# Editing a nanobody against an ArsR family regulator

The target was an ArsR family transcriptional regulator from Alphaproteobacteria, possibly just one domain of the protein. The binding site lay mainly along one helix, with polar and charged side chains surrounding a hydrophobic patch, and extended onto neighbouring strands. The binder was a 118-residue nanobody.

Target sequence: MNVREMIPASGKAADLLRSLSHPQRLLVLCALGKDERSVAELRELLGIDQVPMSQQLMRLRADGLVESRRDGTTAYYRITRPEVLTVVEALHSAFCR

Starting nanobody: QVQLVESGGGLVQAGGSLRLSCAASGSTSSIDVMGWYRQAPGKQRDFLAVIQINGGTDYADSVKGRFTISRDNAKNTAYLQMNSLKVEDTAVYYCAAMDAAGGDELYWGQGTQVTVSS

In silico complex, binder last:
């Protein structure tokens, strides 16, 4: 890896890593992957109560890692940045086989 | 449907303290999370602190030990006590709130300027 290639991107990369540095936020991103899921689906999959889930979703939206859309009264979340998917997949490969 | 108004910003000398307030009004009964962010010119908006309706808190490492978030649920108001302020804390400070019953709406305030002089 050529460190000179990282110099202009290092701040954004570090910000991304800070956004990922919470176990529940990482699990939300893993559960989303390339899919779109409602808050209810995420809570069911991860066993996370509503208030802690709201905290993580607020952080992910504010940091620009996920977007939401409405369908009636239901909000659906998805990852829209390819670099987030790449990092999540790398972590999954490193820690889960 | 929810409005957030920050107050308490201003000019302060390095080493000083400020207390920010964020009052939520409107349909506030379902706000379950409130938080503080800041944005310096030319930089991304940075997370500072968050507080759940049940009192759970989390902080960015950069402010842990100097900043304290609290909330008064009866007034739907969050506070950020900022101590040992440094010039690098100069930014616009934004309040955020999450409204689960409103379809997971994320609300932002207009921001309040904090300027720390040396």
């Amino acid at each position: 890896m050529n460190v000179r290639e990282m110099i202009p991107a290092s701040g954004k990369a570090a910000d991304l890593l800070r956004s990922l540095s919470h176990p529940q936020r990482l699990l939300v991103l893993c559960a989303l992957g390339k899919d779109e899921r409602s808050v209810a689906e995420l809570r069911e999959l991860l066993g996370i109560d509503q208030v802690p889930m709201s905290q993580q979703l607020m952080r992910l939206r504010a940091d620009g890692l996920v977007e939401s859309r409405r369908d009636g009264t239901t909000a659906y979340y998805r990852i829209t940045r390819p670099e987030v998917l790449t990092v999540v997949e790398a972590l999954h490969s490193a820690f889960c086989r | 449907q929810v409005q957030l108004v920050e107050s308490g910003g201003g000019l302060v000398q390095a080493g000083g303290s400020l207390r920010l307030s964020c009052a939520a009004s409107g349909s506030t009964s379902s706000i379950d999370v409130m938080g503080w962010y800041r944005q310096a010119p030319g930089k991304q908006r940075d997370f500072l602190a968050v507080i759940q309706i049940n009192g759970g808190t989390d902080y960015a490492d950069s402010v842990k030990g100097r900043f304290t978030i609290s909330r008064d649920n009866a007034k739907n108001t969050a506070y950020l006590q900022m101590n040992s302020l440094k010039v690098e804390d100069t930014a616009v400070y934004y309040c955020a709130a999450m409204d689960a019953a409103g379809g997971d709406e994320l609300y932002w305030g207009q921001g309040t300027q904090v300027t720390v002089s040396s």

Numbering runs sequentially along each chain, with no antibody scheme applied. All structures and outcomes here were computed, so statements about binding describe predicted interface quality and were never checked by experiment.

In the starting model, the nanobody's CDR1 and CDR2 covered target Val51, Ser54, Gln55 and Met58, while CDR3 reached Leu57, Met58, Arg61 and the strand residues Arg70 and Ala75. From the framework, Phe47 lay against target Arg59, and Tyr37 and Trp108 against Ala62. A script chose the edits, and each mutant was built on and compared with the template, meaning the best design up to that point.

## 1. A97W

A97W was expected to reduce affinity sharply. Nanobody Ala97, at the base of CDR3, had only grazed target Met58, and with tryptophan there the complex could not be modelled with confidence. A large, rigid indole may have been too much to fit at the foot of the loop.

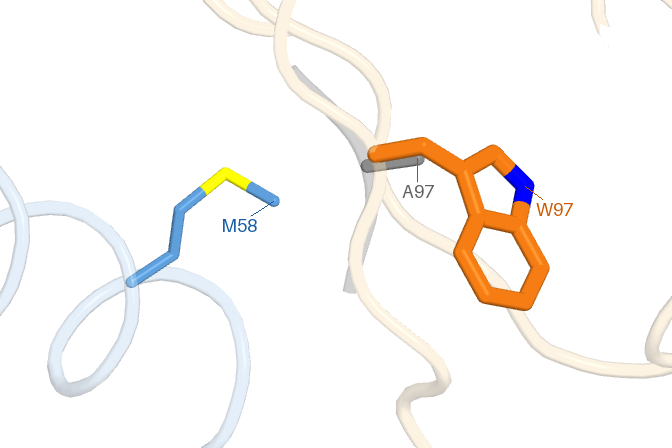
A97W beside target Met58, with the old side chain in gray, the new one in orange and the target residue in blue. Dashes in these pictures mark polar contacts in a single prediction; only those that persist from model to model count as bonds in the text.

## 2. Q52D+G102R+L106P

A large drop in affinity was predicted for Q52D+G102R+L106P. In CDR2, Gln52 had rested on target Val51 and hydrogen-bonded to Gln55. In CDR3, Gly102 had no lasting contact, while Leu106 lay against target Met58 and Arg61. The mutant had no reliable binding pose. Proline removes leucine's reach and constrains the backbone, making it a plausible culprit, but the edits were not separated.

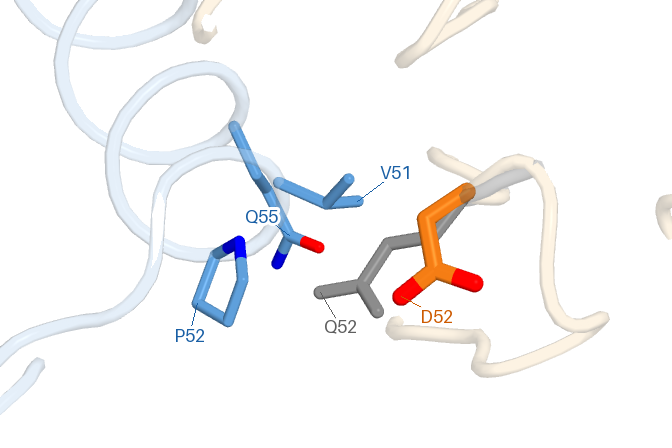
Q52D near target Val51, Pro52 and Gln55, with the mutant overlaid on the template's pose.

## 3. T28I+Q52D+G56N

T28I+Q52D+G56N was expected to enhance affinity, and became the template. In CDR2, Asp52 kept glutamine's contact with target Val51 and its hydrogen bond to Gln55, whose amide is a suitable donor for a carboxylate. Asn56 brushed the same Gln55, where glycine had made no steady contact. CDR1 position 28 stayed off the target before and after, but nanobody Asp32 gained a hydrogen bond to target Gln50.

No single edit could be credited, although Q52D was evidently compatible with a good predicted interface.

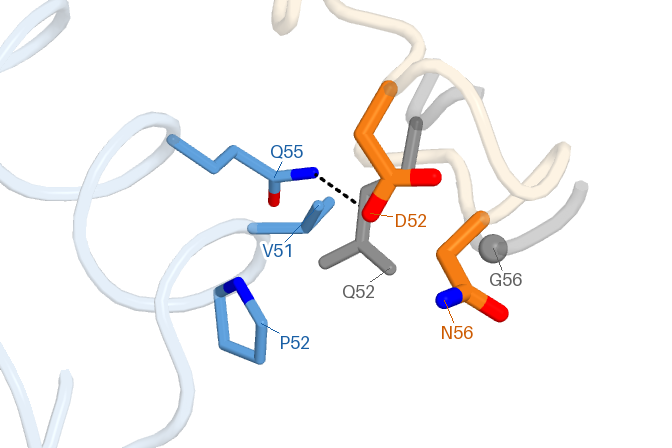
Q52D and G56N with target Val51, Pro52 and Gln55.

## 4. D32Y+I53N+E105L

With D32Y+I53N+E105L, expected affinity fell steeply. Each edit changed the chemistry of an existing contact. Asp32 in CDR1 had hydrogen-bonded to target Gln50 and Ser54, Ile53 in CDR2 had given Val51 a hydrophobic partner, and Glu105 in CDR3 had formed a salt bridge with Arg70. No convincing pose remained, so it was unclear which change mattered most.

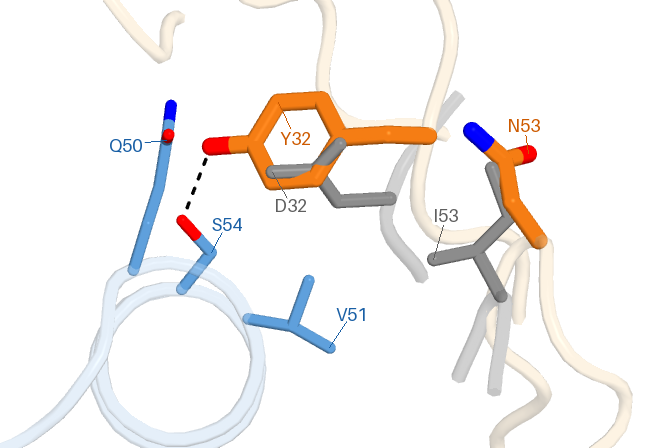
D32Y and I53N near target Gln50, Val51 and Ser54.

## 5. D58S

The single edit D58S was expected to reduce affinity greatly. Nanobody Asp58 in CDR2 made only marginal contact with target Gln55, yet the serine mutant could not be placed confidently. So light a contact did not explain the loss. The carboxylate may have supported the local structure or complemented the site's arginines from a distance.

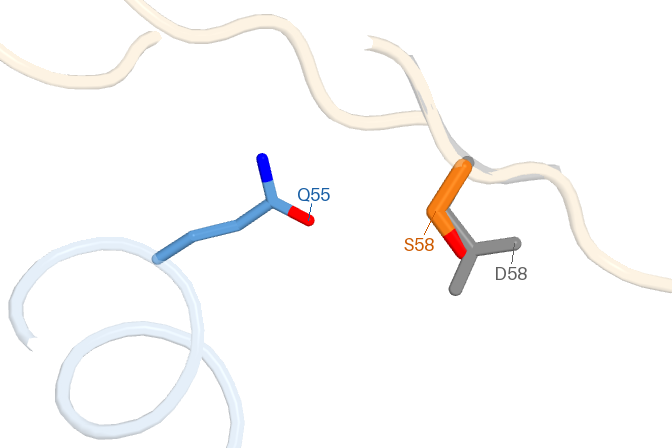
D58S and target Gln55, with the mutant superposed on the template's pose.

## 6. L106T

L106T also brought a large expected reduction in affinity. In the template, CDR3 Leu106 lay against target Met58, Arg61 and Ala62, whereas the threonine mutant had no dependable pose. Leucine suits a surface made of methionine, alanine and the aliphatic stem of arginine, and the shorter, more polar threonine probably could not cover it.

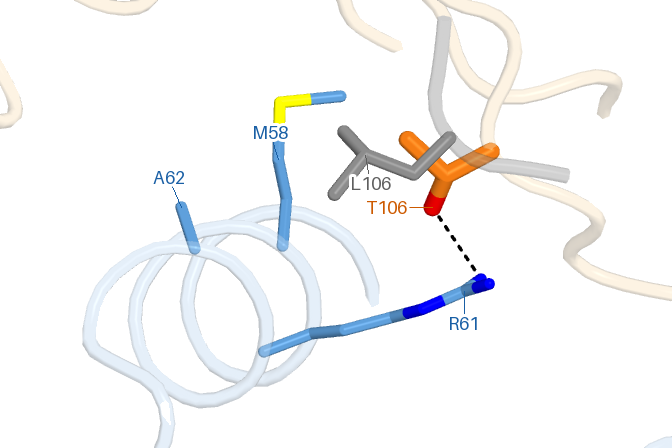
L106T with target Met58, Arg61 and Ala62.

## 7. A96M

For A96M, the prediction was much lower affinity. Nanobody Ala96, at the start of CDR3, had just reached target Met58, and methionine left the binding arrangement unresolved. Its hydrophobic character suited that neighbour, so the trouble may have been the length of the side chain in a confined space.

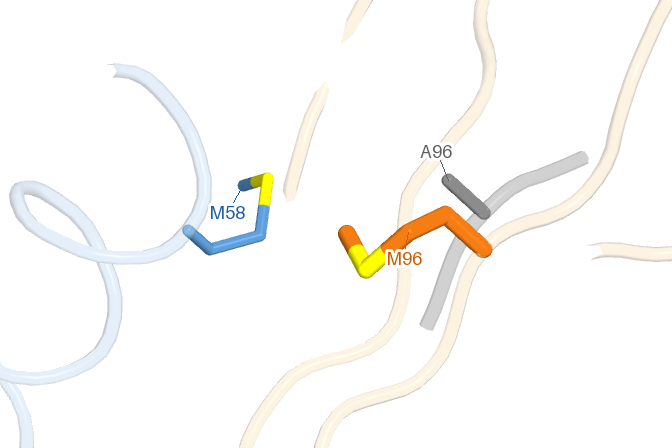
A96M beside target Met58.

## 8. A97M

A97M was expected to leave affinity essentially unchanged, and was not carried forward. Nanobody Met97 skimmed target Met58 just as alanine had. Taken with A97W, this suggested that the position could accommodate a flexible chain more easily than a bulky ring, without the added atoms improving the interface.

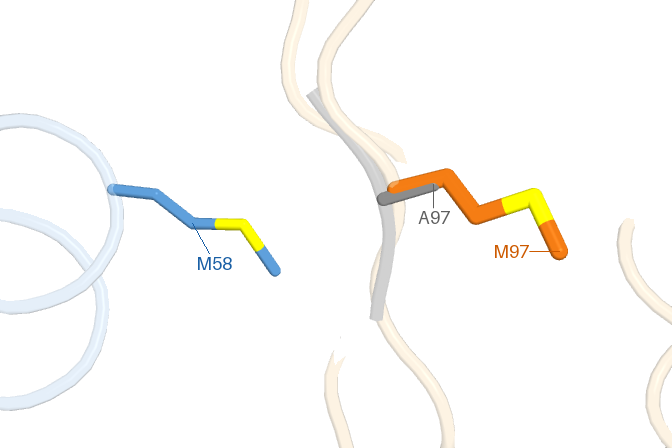
A97M beside target Met58.

## 9. V33F+V50A+G102A

Affinity was expected to drop heavily with V33F+V50A+G102A. CDR1 Val33 had nestled against target Ser54, Gln55 and Met58, CDR2 Val50 had leaned on Gln55, and CDR3 Gly102 had lightly touched Thr73. The mutant yielded no trustworthy pose. Phenylalanine could have crowded the helix, while the alanines could have removed packing at position 50 or loop freedom at 102, but these explanations could not be told apart.

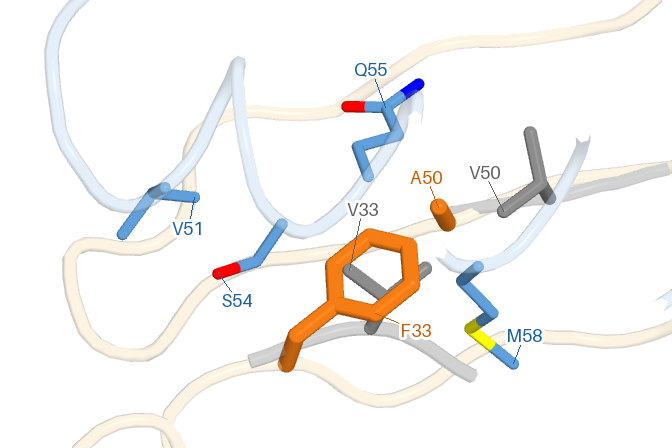
V33F and V50A with target Val51, Ser54, Gln55 and Met58.

## 10. D32Q+V50Y+D104M

D32Q+V50Y+D104M made little difference to expected affinity, so the template stayed. Nanobody Gln32 rested on target Ser54 but lacked aspartate's hydrogen bonds to Gln50 and Ser54. Tyr50 lay against target Gln55 as valine had, and nanobody Asp52 now packed there too.

In CDR3, Asp104 had touched target Tyr77 and made a backbone hydrogen bond to Arg61. Met104 kept that bond, added a backbone bond to Tyr77, and reached Val39, Gln50 and Ser54. Gains there may have offset losses at position 32, though none of the edits was tested alone.

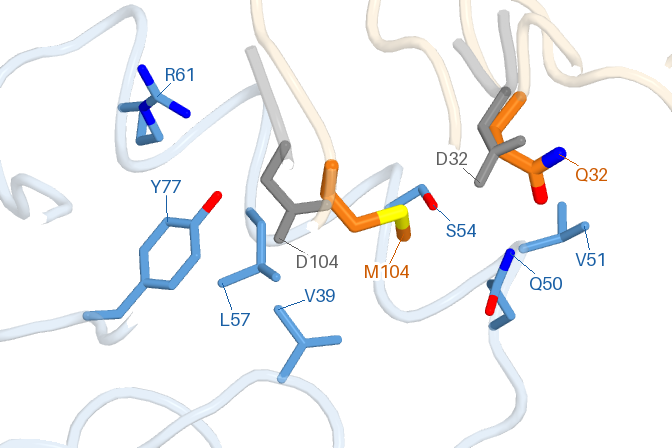
D104M and D32Q among target Val39, Gln50, Ser54, Arg61 and Tyr77.

## 11. M34V

M34V was expected to reduce affinity. Old and new residues at this CDR1 position both had only a glancing contact with target Met58, so the contacts offered no explanation. This side chain usually points into the nanobody core, and shortening it may have altered the support beneath neighbouring Asp32 and Val33.

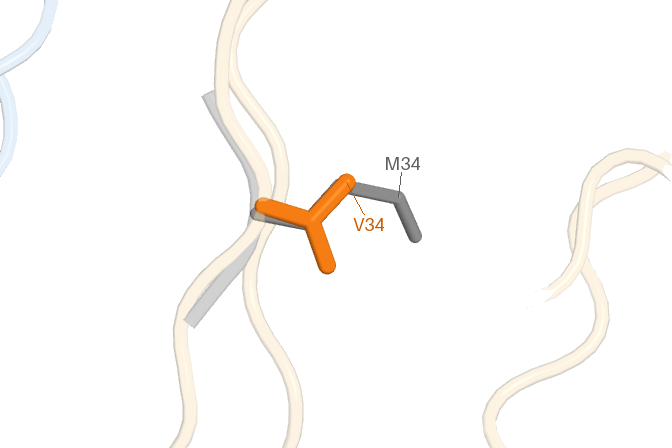
M34V, with no target residue close enough to be drawn.

## 12. D104L

An enhancement of affinity was expected from D104L, which was carried into the template. The CDR3 residue kept its backbone hydrogen bond to target Arg61 and exchanged packing on Tyr77 for packing on Val39. Since this was a single edit, the gain belonged to leucine. The likely reason was that this spot suited a hydrophobic side chain better than a carboxylate, in keeping with methionine having reached the same valine.

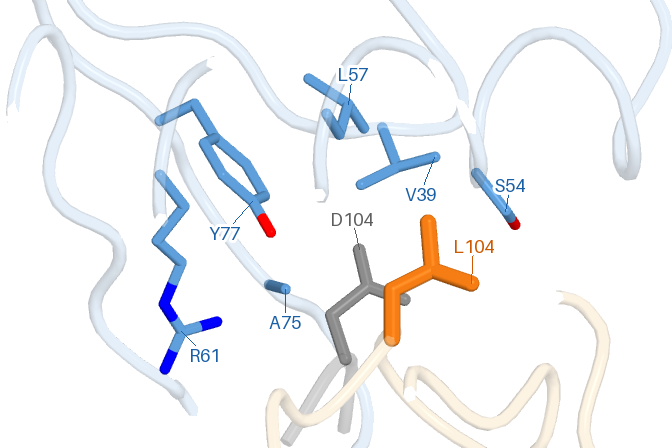
D104L with target Val39, Leu57, Arg61 and Tyr77.

## 13. L106Y

L106Y was expected to reduce affinity severely. Tyrosine at this CDR3 position still met target Met58 and Arg61 but lost leucine's contact with Ala62. Elsewhere, nanobody Tyr37 gained a hydrogen bond to the backbone of target Met58, Ala100 made a backbone bond to Gln50, and Leu104 touched Thr73. However, nanobody Asp32 lost its bond to target Gln50 and its packing on Ser54, and Ile53 came off Val51.

Such scattered changes suggested that the ring had shifted the whole nanobody. With threonine also disfavoured, the position appeared to need leucine's size and shape.

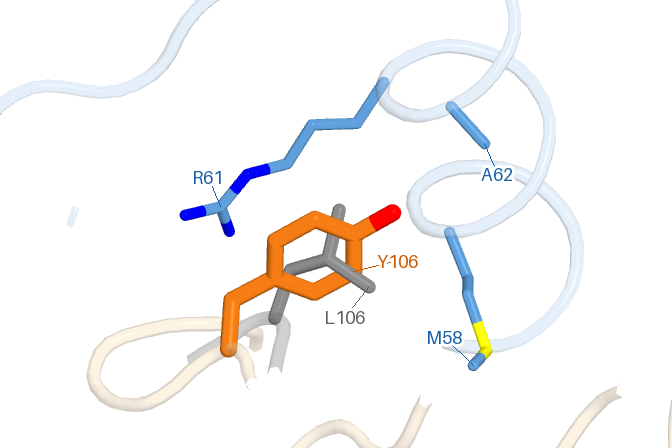
L106Y with target Met58, Arg61 and Ala62.

## 14. M98L

Expected affinity declined with M98L. In CDR3, Met98 had lain across target Ser54, Leu57 and Met58, and leucine kept Ser54 and Met58 but missed Leu57. Both side chains are hydrophobic, so methionine's longer, unbranched reach was probably what counted.

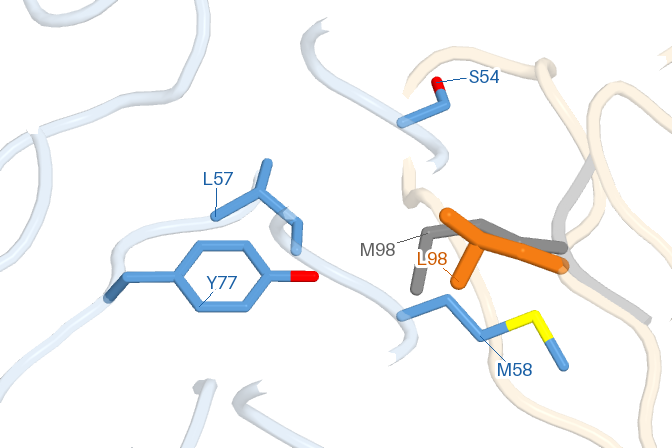
M98L with target Ser54, Leu57, Met58 and Tyr77.

## 15. A96V

A96V was expected to enhance affinity, and the mutant became the template. Where CDR3 Ala96 had scarcely met target Met58, valine packed against it. Nanobody Val50 also came to rest on Met58, while Glu105 lost its packing on target Arg70. Alongside A96M, this pointed to a small gap that a compact branched residue could fill and a longer one overran.

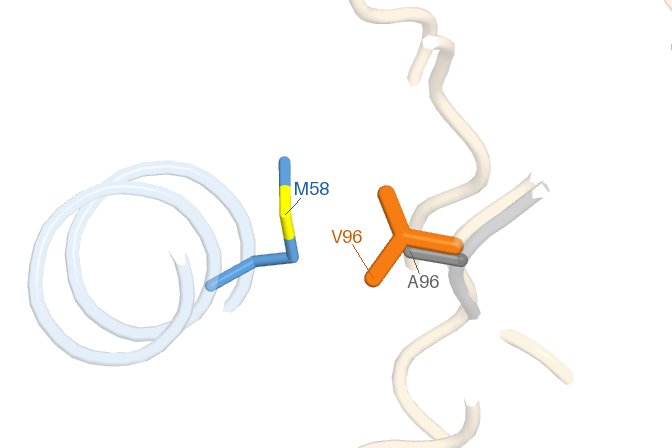
A96V beside target Met58.

## 16. V33I+G102P+L104D

A large reduction in affinity was expected for V33I+G102P+L104D. CDR1 Ile33 kept valine's contacts with target Ser54, Gln55 and Met58. In CDR3, Pro102 rested on target Thr73, where glycine had grazed Ala75. Asp104 retained the backbone bond to target Arg61 and added a salt bridge to it and a hydrogen bond to Tyr77. Meanwhile, nanobody Asp32 lost its bond to target Gln50 and its packing on Ser54.

The new polar contacts did not rescue the mutant. Undoing D104L probably contributed, but extra bulk at position 33 or a stiffer CDR3 could also have disturbed the fit.

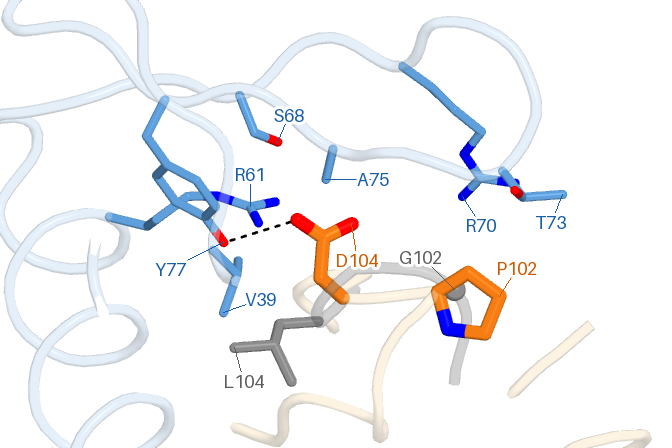
L104D and G102P with target Val39, Arg61, Thr73, Ala75 and Tyr77.

## The final design

The best design overall was mutant 15, carrying T28I+Q52D+G56N+A96V+D104L. Its interface was modelled with confidence, and its expected affinity was far higher than that of the starting nanobody.

Final nanobody: QVQLVESGGGLVQAGGSLRLSCAASGSISSIDVMGWYRQAPGKQRDFLAVIDINGNTDYADSVKGRFTISRDNAKNTAYLQMNSLKVEDTAVYYCVAMDAAGGLELYWGQGTQVTVSS

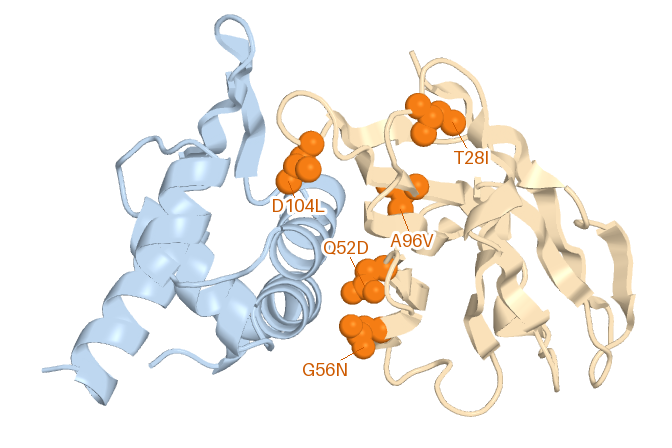
The whole final complex, with the target in pale blue, the nanobody in pale orange and side chains that differ from the start as orange spheres.

## What this target wants from a binder

The predictions favoured a closely fitted hydrophobic cluster around target Met58, built from nanobody Val33, Val50, Val96, Met98 and Leu106. Single edits supported a compact branched residue at 96, a long flexible one at 98 to reach target Leu57, and leucine at 106 to span Met58, Arg61 and Ala62. At nanobody position 104, leucine was preferred to aspartate, with the backbone bond to target Arg61 retained.

Around that core, the favoured model had polar partners for polar groups: nanobody Asp32 for target Gln50 and Ser54, Asp52 and a backbone bond from Asn56 for Gln55, and Tyr37 for Asp63. Nanobody Ile53, Phe47 and Trp108 covered target Val51, Arg59 and Ala62, respectively. These assignments rested on modelled contacts and grouped edits, so they were less certain.

The predictions argued against tryptophan at nanobody position 97, methionine at 96, and threonine or tyrosine at 106. They also favoured keeping nanobody Met34 and Asp58, despite their faint contacts. Every mutant that replaced Gly102 fared poorly, though always alongside other edits. Overall, the models favoured a snug fit on the target helix, and extra hydrogen bonds or salt bridges did not make up for disturbing it.